Designing a nanobody against a bacterial DNA repair methyltransferase

How does a protein grip a surface where lysines and arginines sit beside hydrophobic side chains and loop backbone? Every polar group it covers gives up water and needs a new partner. That is the problem posed by this site on a bacterial methylated-DNA--[protein]-cysteine S-methyltransferase. Nothing here is measured: all structures and effects on binding come from a model.

Target: MLGCITFIKNVKKNSFAERVRDAVRQIPRGETRSYREVARAIGHPGAARAVGTVMKNNHDLSVPCHRVIRANGEIGGFNRGGSEAKKKLLKLESAI

Starting nanobody: EVQLVESGGGLVQAGGSLRLSCVASGIITDDDLMAWYRQPPGNERDWVATIFQGDTEYADSVKGRFTVSRDNAKNTLYLQMNSLEPEDTATYYCWDNLYDIWGQGTLVTVSS

Here is the predicted structure of the unmutated complex.
Amino acid sequence: MLGCITFIKNVKKNSFAERVRDAVRQIPRGETRSYREVARAIGHPGAARAVGTVMKNNHDLSVPCHRVIRANGEIGGFNRGGSEAKKKLLKLESAI
Amino acid sequence: EVQLVESGGGLVQAGGSLRLSCVASGIITDDDLMAWYRQPPGNERDWVATIFQGDTEYADSVKGRFTVSRDNAKNTLYLQMNSLEPEDTATYYCWDNLYDIWGQGTLVTVSS
């Protein structure tokens, strides 16, 4: 019985939230992505709402959540001062 | 080893309803993004529905007819399928993102 190797079977992968945060970190200053584009980039195109929930609950400042907007161009919510603060950040970055 | 086991498939007439279950052998939580997919005979596996925390999302072809839900206390994901159409005929699979595992599938056949 090889107990020390076999006990690591089913090691957890990165969570969905971690995969979303990593993908959003890759969005350059001056650019935006839709929630659906982020979901697609991590291989789950049916998870756009879930991406939004991850962004709403994110408190890691290294993640540029303001760069994720709705597919129709609407700014959407932002947990660091609402849509007005998000719009201001995007204008400062020349993304809008 | 975490495993997913689907059940509840079968033969149903168009307009009928079925409820599918997917039981996980391990603990599932709201941090697990889970989804239902289906594979029609001779075709690729298509996305059907996603659940993450309190959010659900559906493919356009099933919106309004199918409902995904989960009971974390029972480690179970559900798919309620109403107003079934022959086009819904497929093997239905559940998928867990955290473990990147699939169930064995359960066959749903909708007769006209």

Numbering runs sequentially along each chain, not by an antibody scheme. Mutations are always in the binder, and each round is compared with the reference, the best design so far.

Round 1. What do L33G in CDR1 and T50S and D55E in CDR2 do together? Prediction: the variant comes out far behind, with no reliable pose. In the reference, binder L33 rests on target F16, binder T50 hydrogen-bonds to the target's G46 backbone, and binder D55 meets target R49 and T53. Glycine removes a hydrophobic contact, but the blame cannot be divided.

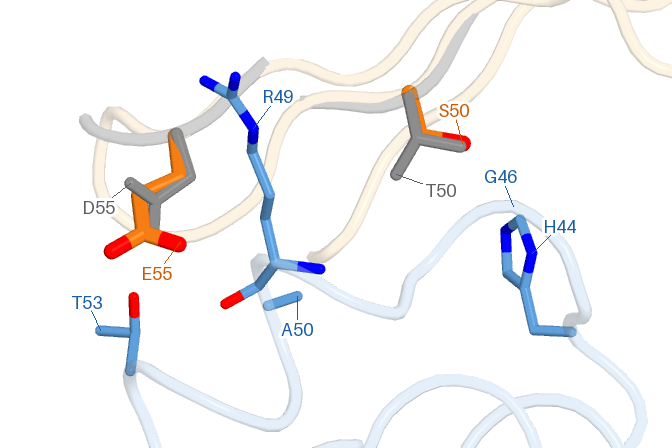
T50S and D55E laid onto the earlier pose near target G46, R49 and T53, with old side chains gray, new ones orange and target residues blue. The close-ups each come from a single predicted structure, whose polar contacts are dashed; a bond that most other predictions lack is treated as absent in the text.

Round 2. How about L33K, with Y99N and D100E in CDR3? Prediction: affinity decreases sharply, and no convincing complex forms. Lysine puts a charge where leucine meets target F16, and asparagine removes the ring lying against target K12. Either could be costly; binder D100 only grazes target K13.

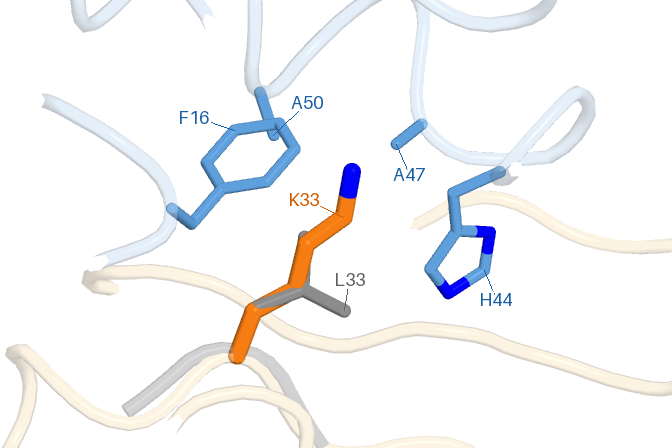
L33K laid onto the earlier pose near target F16, H44, A47 and A50.

Round 3. What happens with D55A alone? Prediction: this is a better binder. Alanine gives up the hydrogen bond to target T53 but still packs against target R49, and binder Q53 gains a hydrogen bond to target N57. The aspartate makes no salt bridge here, so it may cost more to strip of water than it repays. D55A enters the reference.

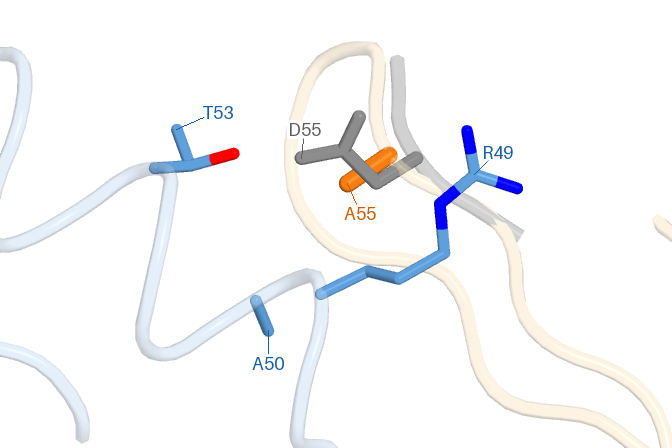
D55A beside target R49, A50 and T53.

Round 4. Does F52Y in CDR2 change anything? Prediction: affinity is about the same. Both rings pack against target F16, A50, T53 and V54, so this largely nonpolar patch seems to tolerate the hydroxyl. Binder N97 loses a hydrogen bond to target R19, and the reference stands.

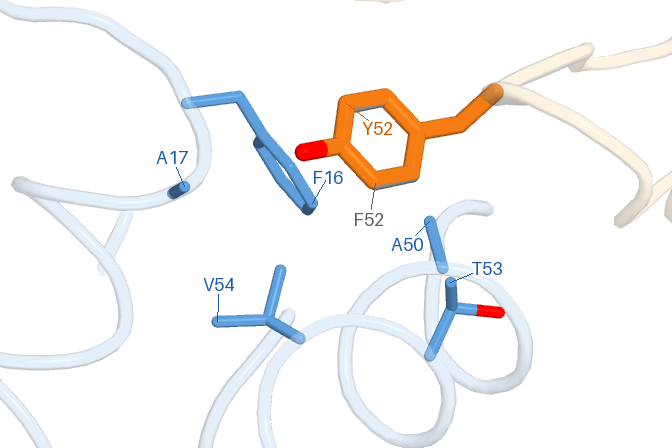
F52Y among target F16, A50, T53 and V54.

Round 5. And F52I with N97D and Y99H? Prediction: the variant falls behind. Binder D97 forms a salt bridge with target R19, but I52 misses target V54 and H99 lets go of target K12. The pose shifts, gaining contacts at target A17 and, through binder Q53, at V54, while losing contacts at G46 and R49. A new salt bridge need not mean a better interface.

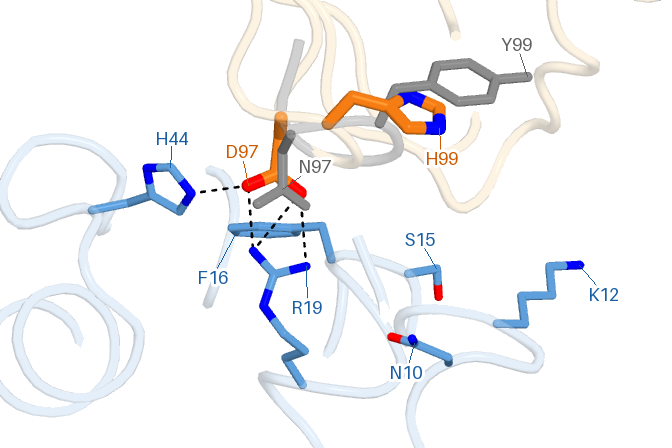
N97D and Y99H near target K12, F16, R19 and H44.

Round 6. What follows from T50D and I101K? Prediction: a far poorer binder, without a dependable pose. Aspartate brings a charge to where threonine bonds with the target's G46 backbone, plausibly a poor fit. Binder I101 only brushes target N10, though its replacement may contribute.

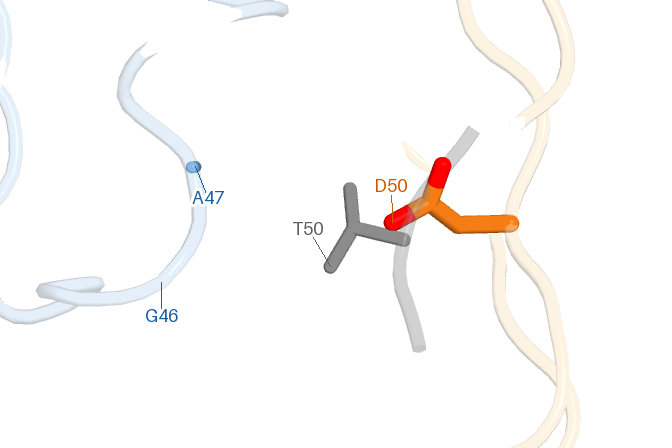
T50D beside target G46 and A47.

Round 7. Where do L33V, A55T and Y99Q lead? Prediction: affinity drops steeply, and the model finds no trustworthy pose. The mutations alter the side chains resting on target F16, R49 and K12, respectively, so several supports may weaken at once.

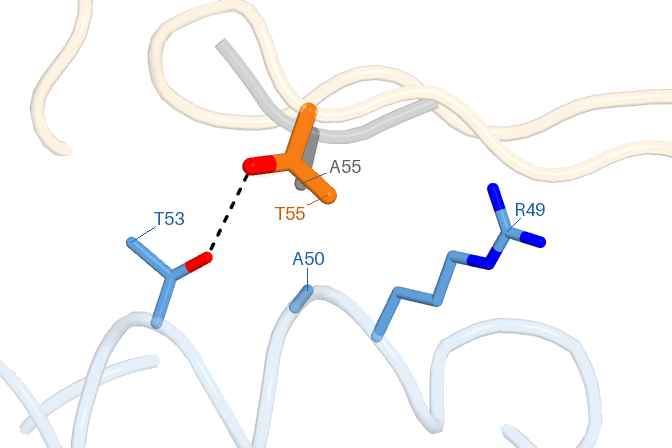
A55T near target R49, A50 and T53.

Round 8. Does swapping isomers, L98I in CDR3, matter? Prediction: affinity decreases. Isoleucine keeps contact with target S15 but loses the packing on K12 and the backbone-to-backbone hydrogen bond with K13. Binder N97 also loses its bonds to target R19 and H44. Branching next to the backbone may distort this loop.

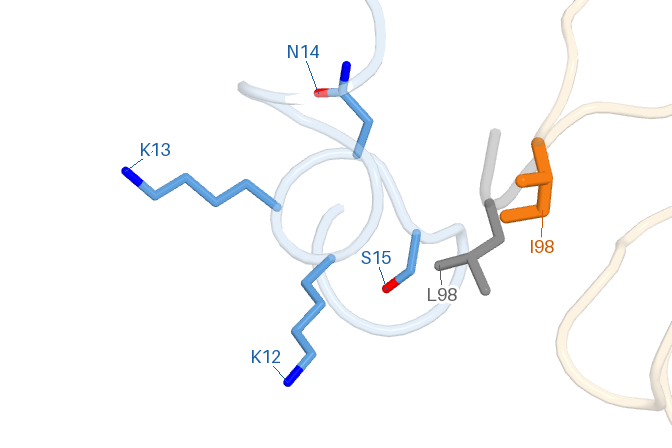
L98I beside target K12, K13 and S15.

Round 9. What if F52Y is paired with N97Q? Prediction: the pair comes out ahead. Tyrosine keeps the ring's contacts. The longer glutamine trades hydrogen bonds with target R19 and H44 for bonds to the backbone of N14 and F16, and packs on F16 and H44. Since F52Y alone is neutral, the gain probably comes from glutamine or the combination. Both carry forward.

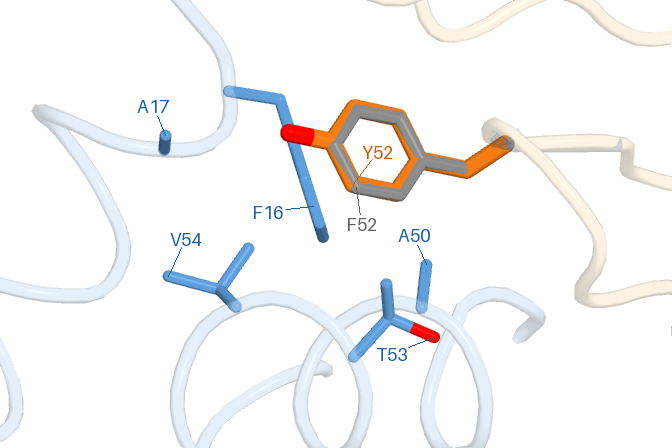
F52Y against target F16, A50, T53 and V54.

Round 10. How does L33I fare? Prediction: it is a poorer binder. Both isomers pack against target F16, so the contacts do not explain the difference.

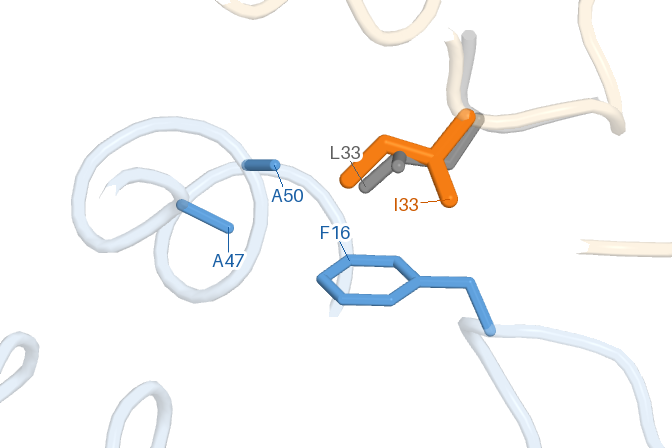
L33I near target F16, A47 and A50.

Round 11. What about Q97S with D100E? Prediction: the variant comes out behind. Binder E100 gains a salt bridge with target R19, and binder T56 a backbone hydrogen bond to target R49. Serine bonds to R19 through its own backbone but loses glutamine's packing on target F16 and H44 and its bonds to the target backbone. Those losses may outweigh the gains.

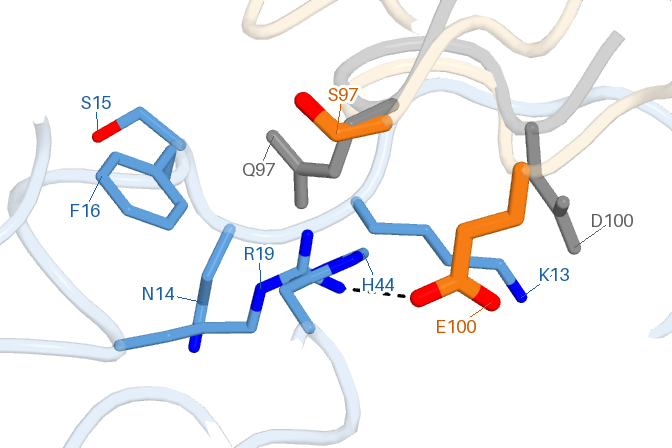
Q97S and D100E near target K13, F16, R19 and H44.

Round 12. What is the effect of Y52L, E57N and L98I? Prediction: affinity decreases greatly, leaving no credible pose. The ring at binder 52 disappears, as does the charge of binder E57, which pairs with target R36 and bonds to the backbone of A48 and R49. L98I is already unfavorable alone, so all three are suspects.

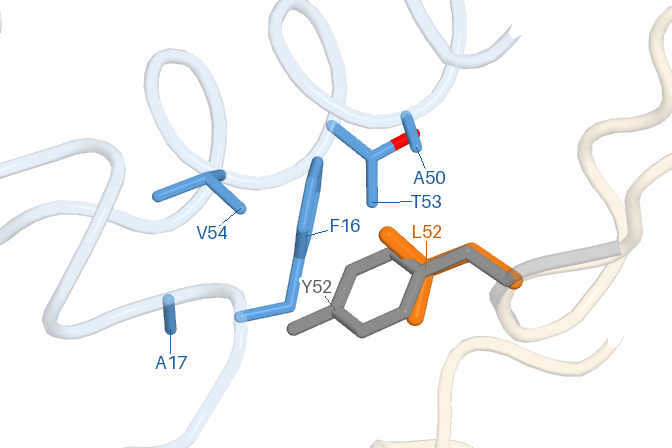
Y52L laid onto the earlier pose near target F16, A50, T53 and V54.

Round 13. What do I27E in CDR1, G54D in CDR2 and L98N bring? Prediction: affinity increases. Binder E27 makes a backbone hydrogen bond to target K12, where isoleucine has no lasting contact, and binder D32 gains a salt bridge with that lysine. N98 gives up target S15 but keeps the K12 packing and K13 backbone bond. Binder 54 has no steady contact before or after. Extra negative charge may suit this basic site, though no mutation is isolated. All three join the reference.

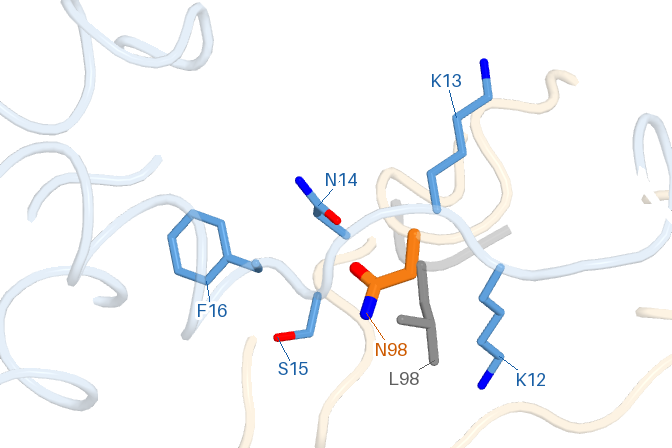
L98N beside target K12, K13 and S15.

Round 14. What does reverting with Q97N do? Prediction: the two designs are about level. Asparagine gives up glutamine's contacts with target F16 but makes a backbone hydrogen bond to target N14 and a side-chain bond to H44, while binder L33 gains packing on H44. Any advantage of glutamine apparently depends on its surroundings. The reference keeps Q97.

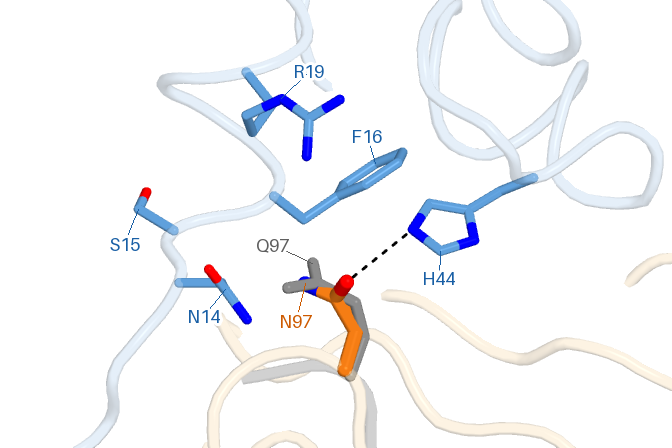
Q97N near target N14, F16 and H44.

Round 15. How do E57D and N98G compare? Prediction: they make a poorer binder. The shorter aspartate keeps its bonds to the target backbone but moves its salt bridge from target R36 to R49. Glycine keeps the backbone bond with target K13, loses the packing on K12 and may loosen the loop. Either mutation could be responsible.

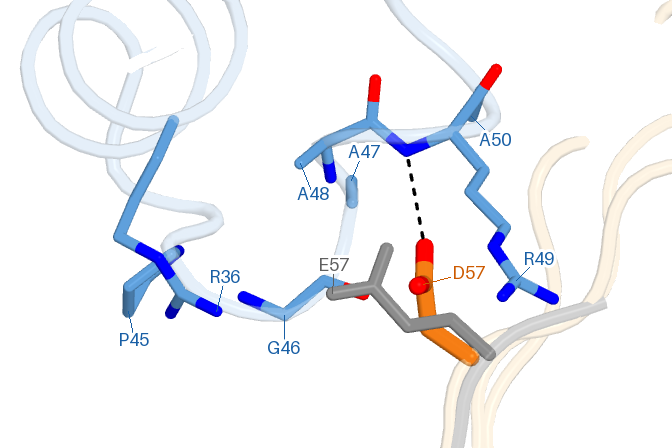
E57D near target R36, G46, A48 and R49.

Round 16. What happens with a ring, Q97Y? Prediction: affinity hardly changes. Tyrosine packs against target N14, F16 and R19 and makes a backbone hydrogen bond to N14, but leaves H44. The exchange seems even, and glutamine stays.

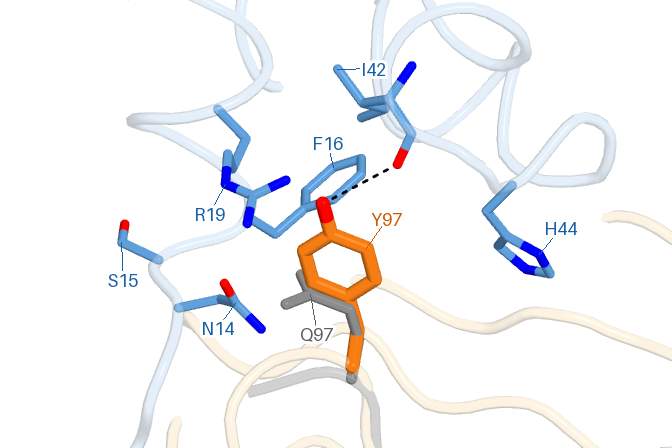
Q97Y among target N14, F16, R19 and H44.

Round 17. And I28L, T50S and D100L? Prediction: this variant comes out behind. Serine preserves the bond to the target's G46 backbone, binder 28 and 100 have little contact before or after, and binder L33 even gains packing on target H44 and A47. The contacts leave the decline unexplained, though losing an acid near a basic loop might matter.

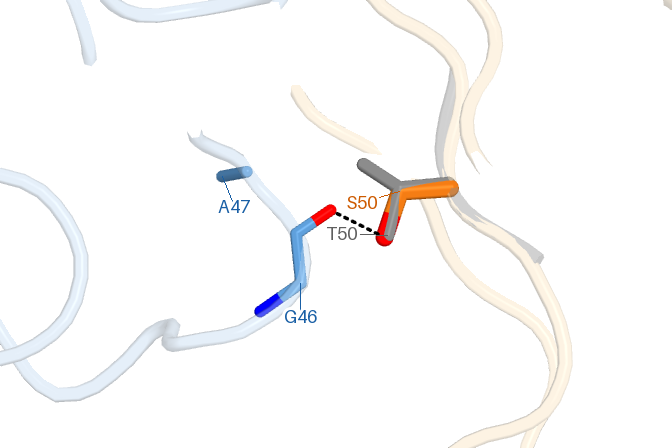
T50S beside target G46 and A47.

Round 18. What comes of L33V, Q97L and Y99Q? Prediction: affinity decreases substantially, and the pose shifts. Valine still touches target F16, but binder L97 keeps only H44. Binder Q99 leaves target K12, and binder D32 and N98 lose their hold on the same loop. Its release may explain much of the decline.

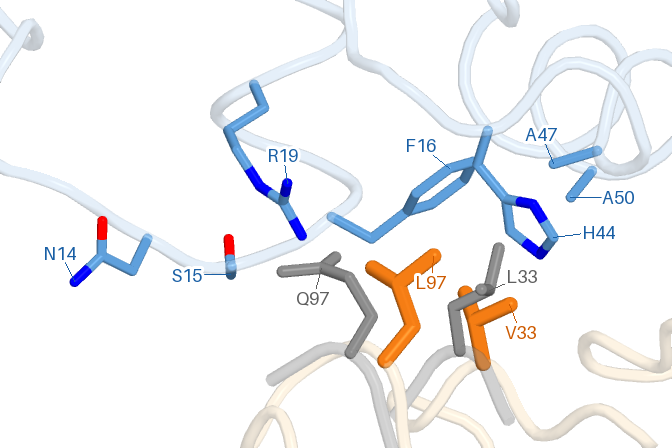
Q97L and L33V near target F16, H44 and A50.

The best design is the round 13 reference, carrying I27E, F52Y, G54D, D55A, N97Q and L98N. It is a far better predicted binder than the start, and the model is confident of its interface.

Final nanobody: EVQLVESGGGLVQAGGSLRLSCVASGEITDDDLMAWYRQPPGNERDWVATIYQDATEYADSVKGRFTVSRDNAKNTLYLQMNSLEPEDTATYYCWDQNYDIWGQGTLVTVSS

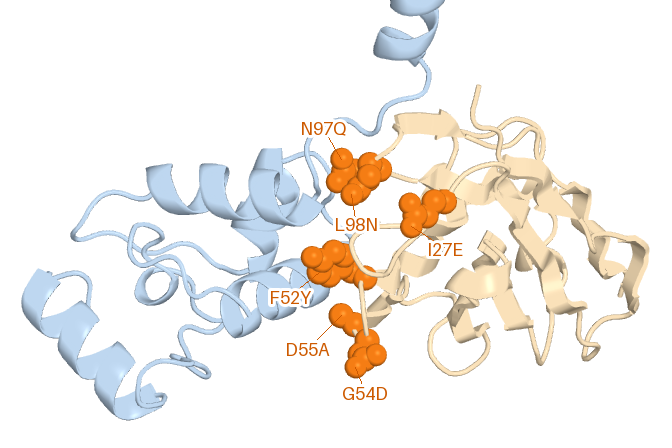
The final complex, with the target pale blue, the binder pale orange and side chains that differ from the start as orange spheres.

So what does this target want? The predictions favor leucine at binder 33 and an aromatic ring at 52, both against target F16. Along the target's K12 and K13 loop, they favor acids at binder 27 and 32, tyrosine at 99, and a residue at 98 that preserves both packing and the backbone bond, such as asparagine or leucine. Binder 97 accepts glutamine, asparagine or tyrosine. By the target's G46 to R49 stretch, they favor threonine at binder 50, a small neutral alanine at 55 and a glutamate at 57 long enough to reach target R36.

They disfavor isoleucine at binder 33 or 98. Designs that lose the ring at 52 or 99, or put a charge at 33 or 50, also fall behind, though always with other mutations present. Salt bridges to target R19 bring no predicted gain in the variants that form them while losing other contacts.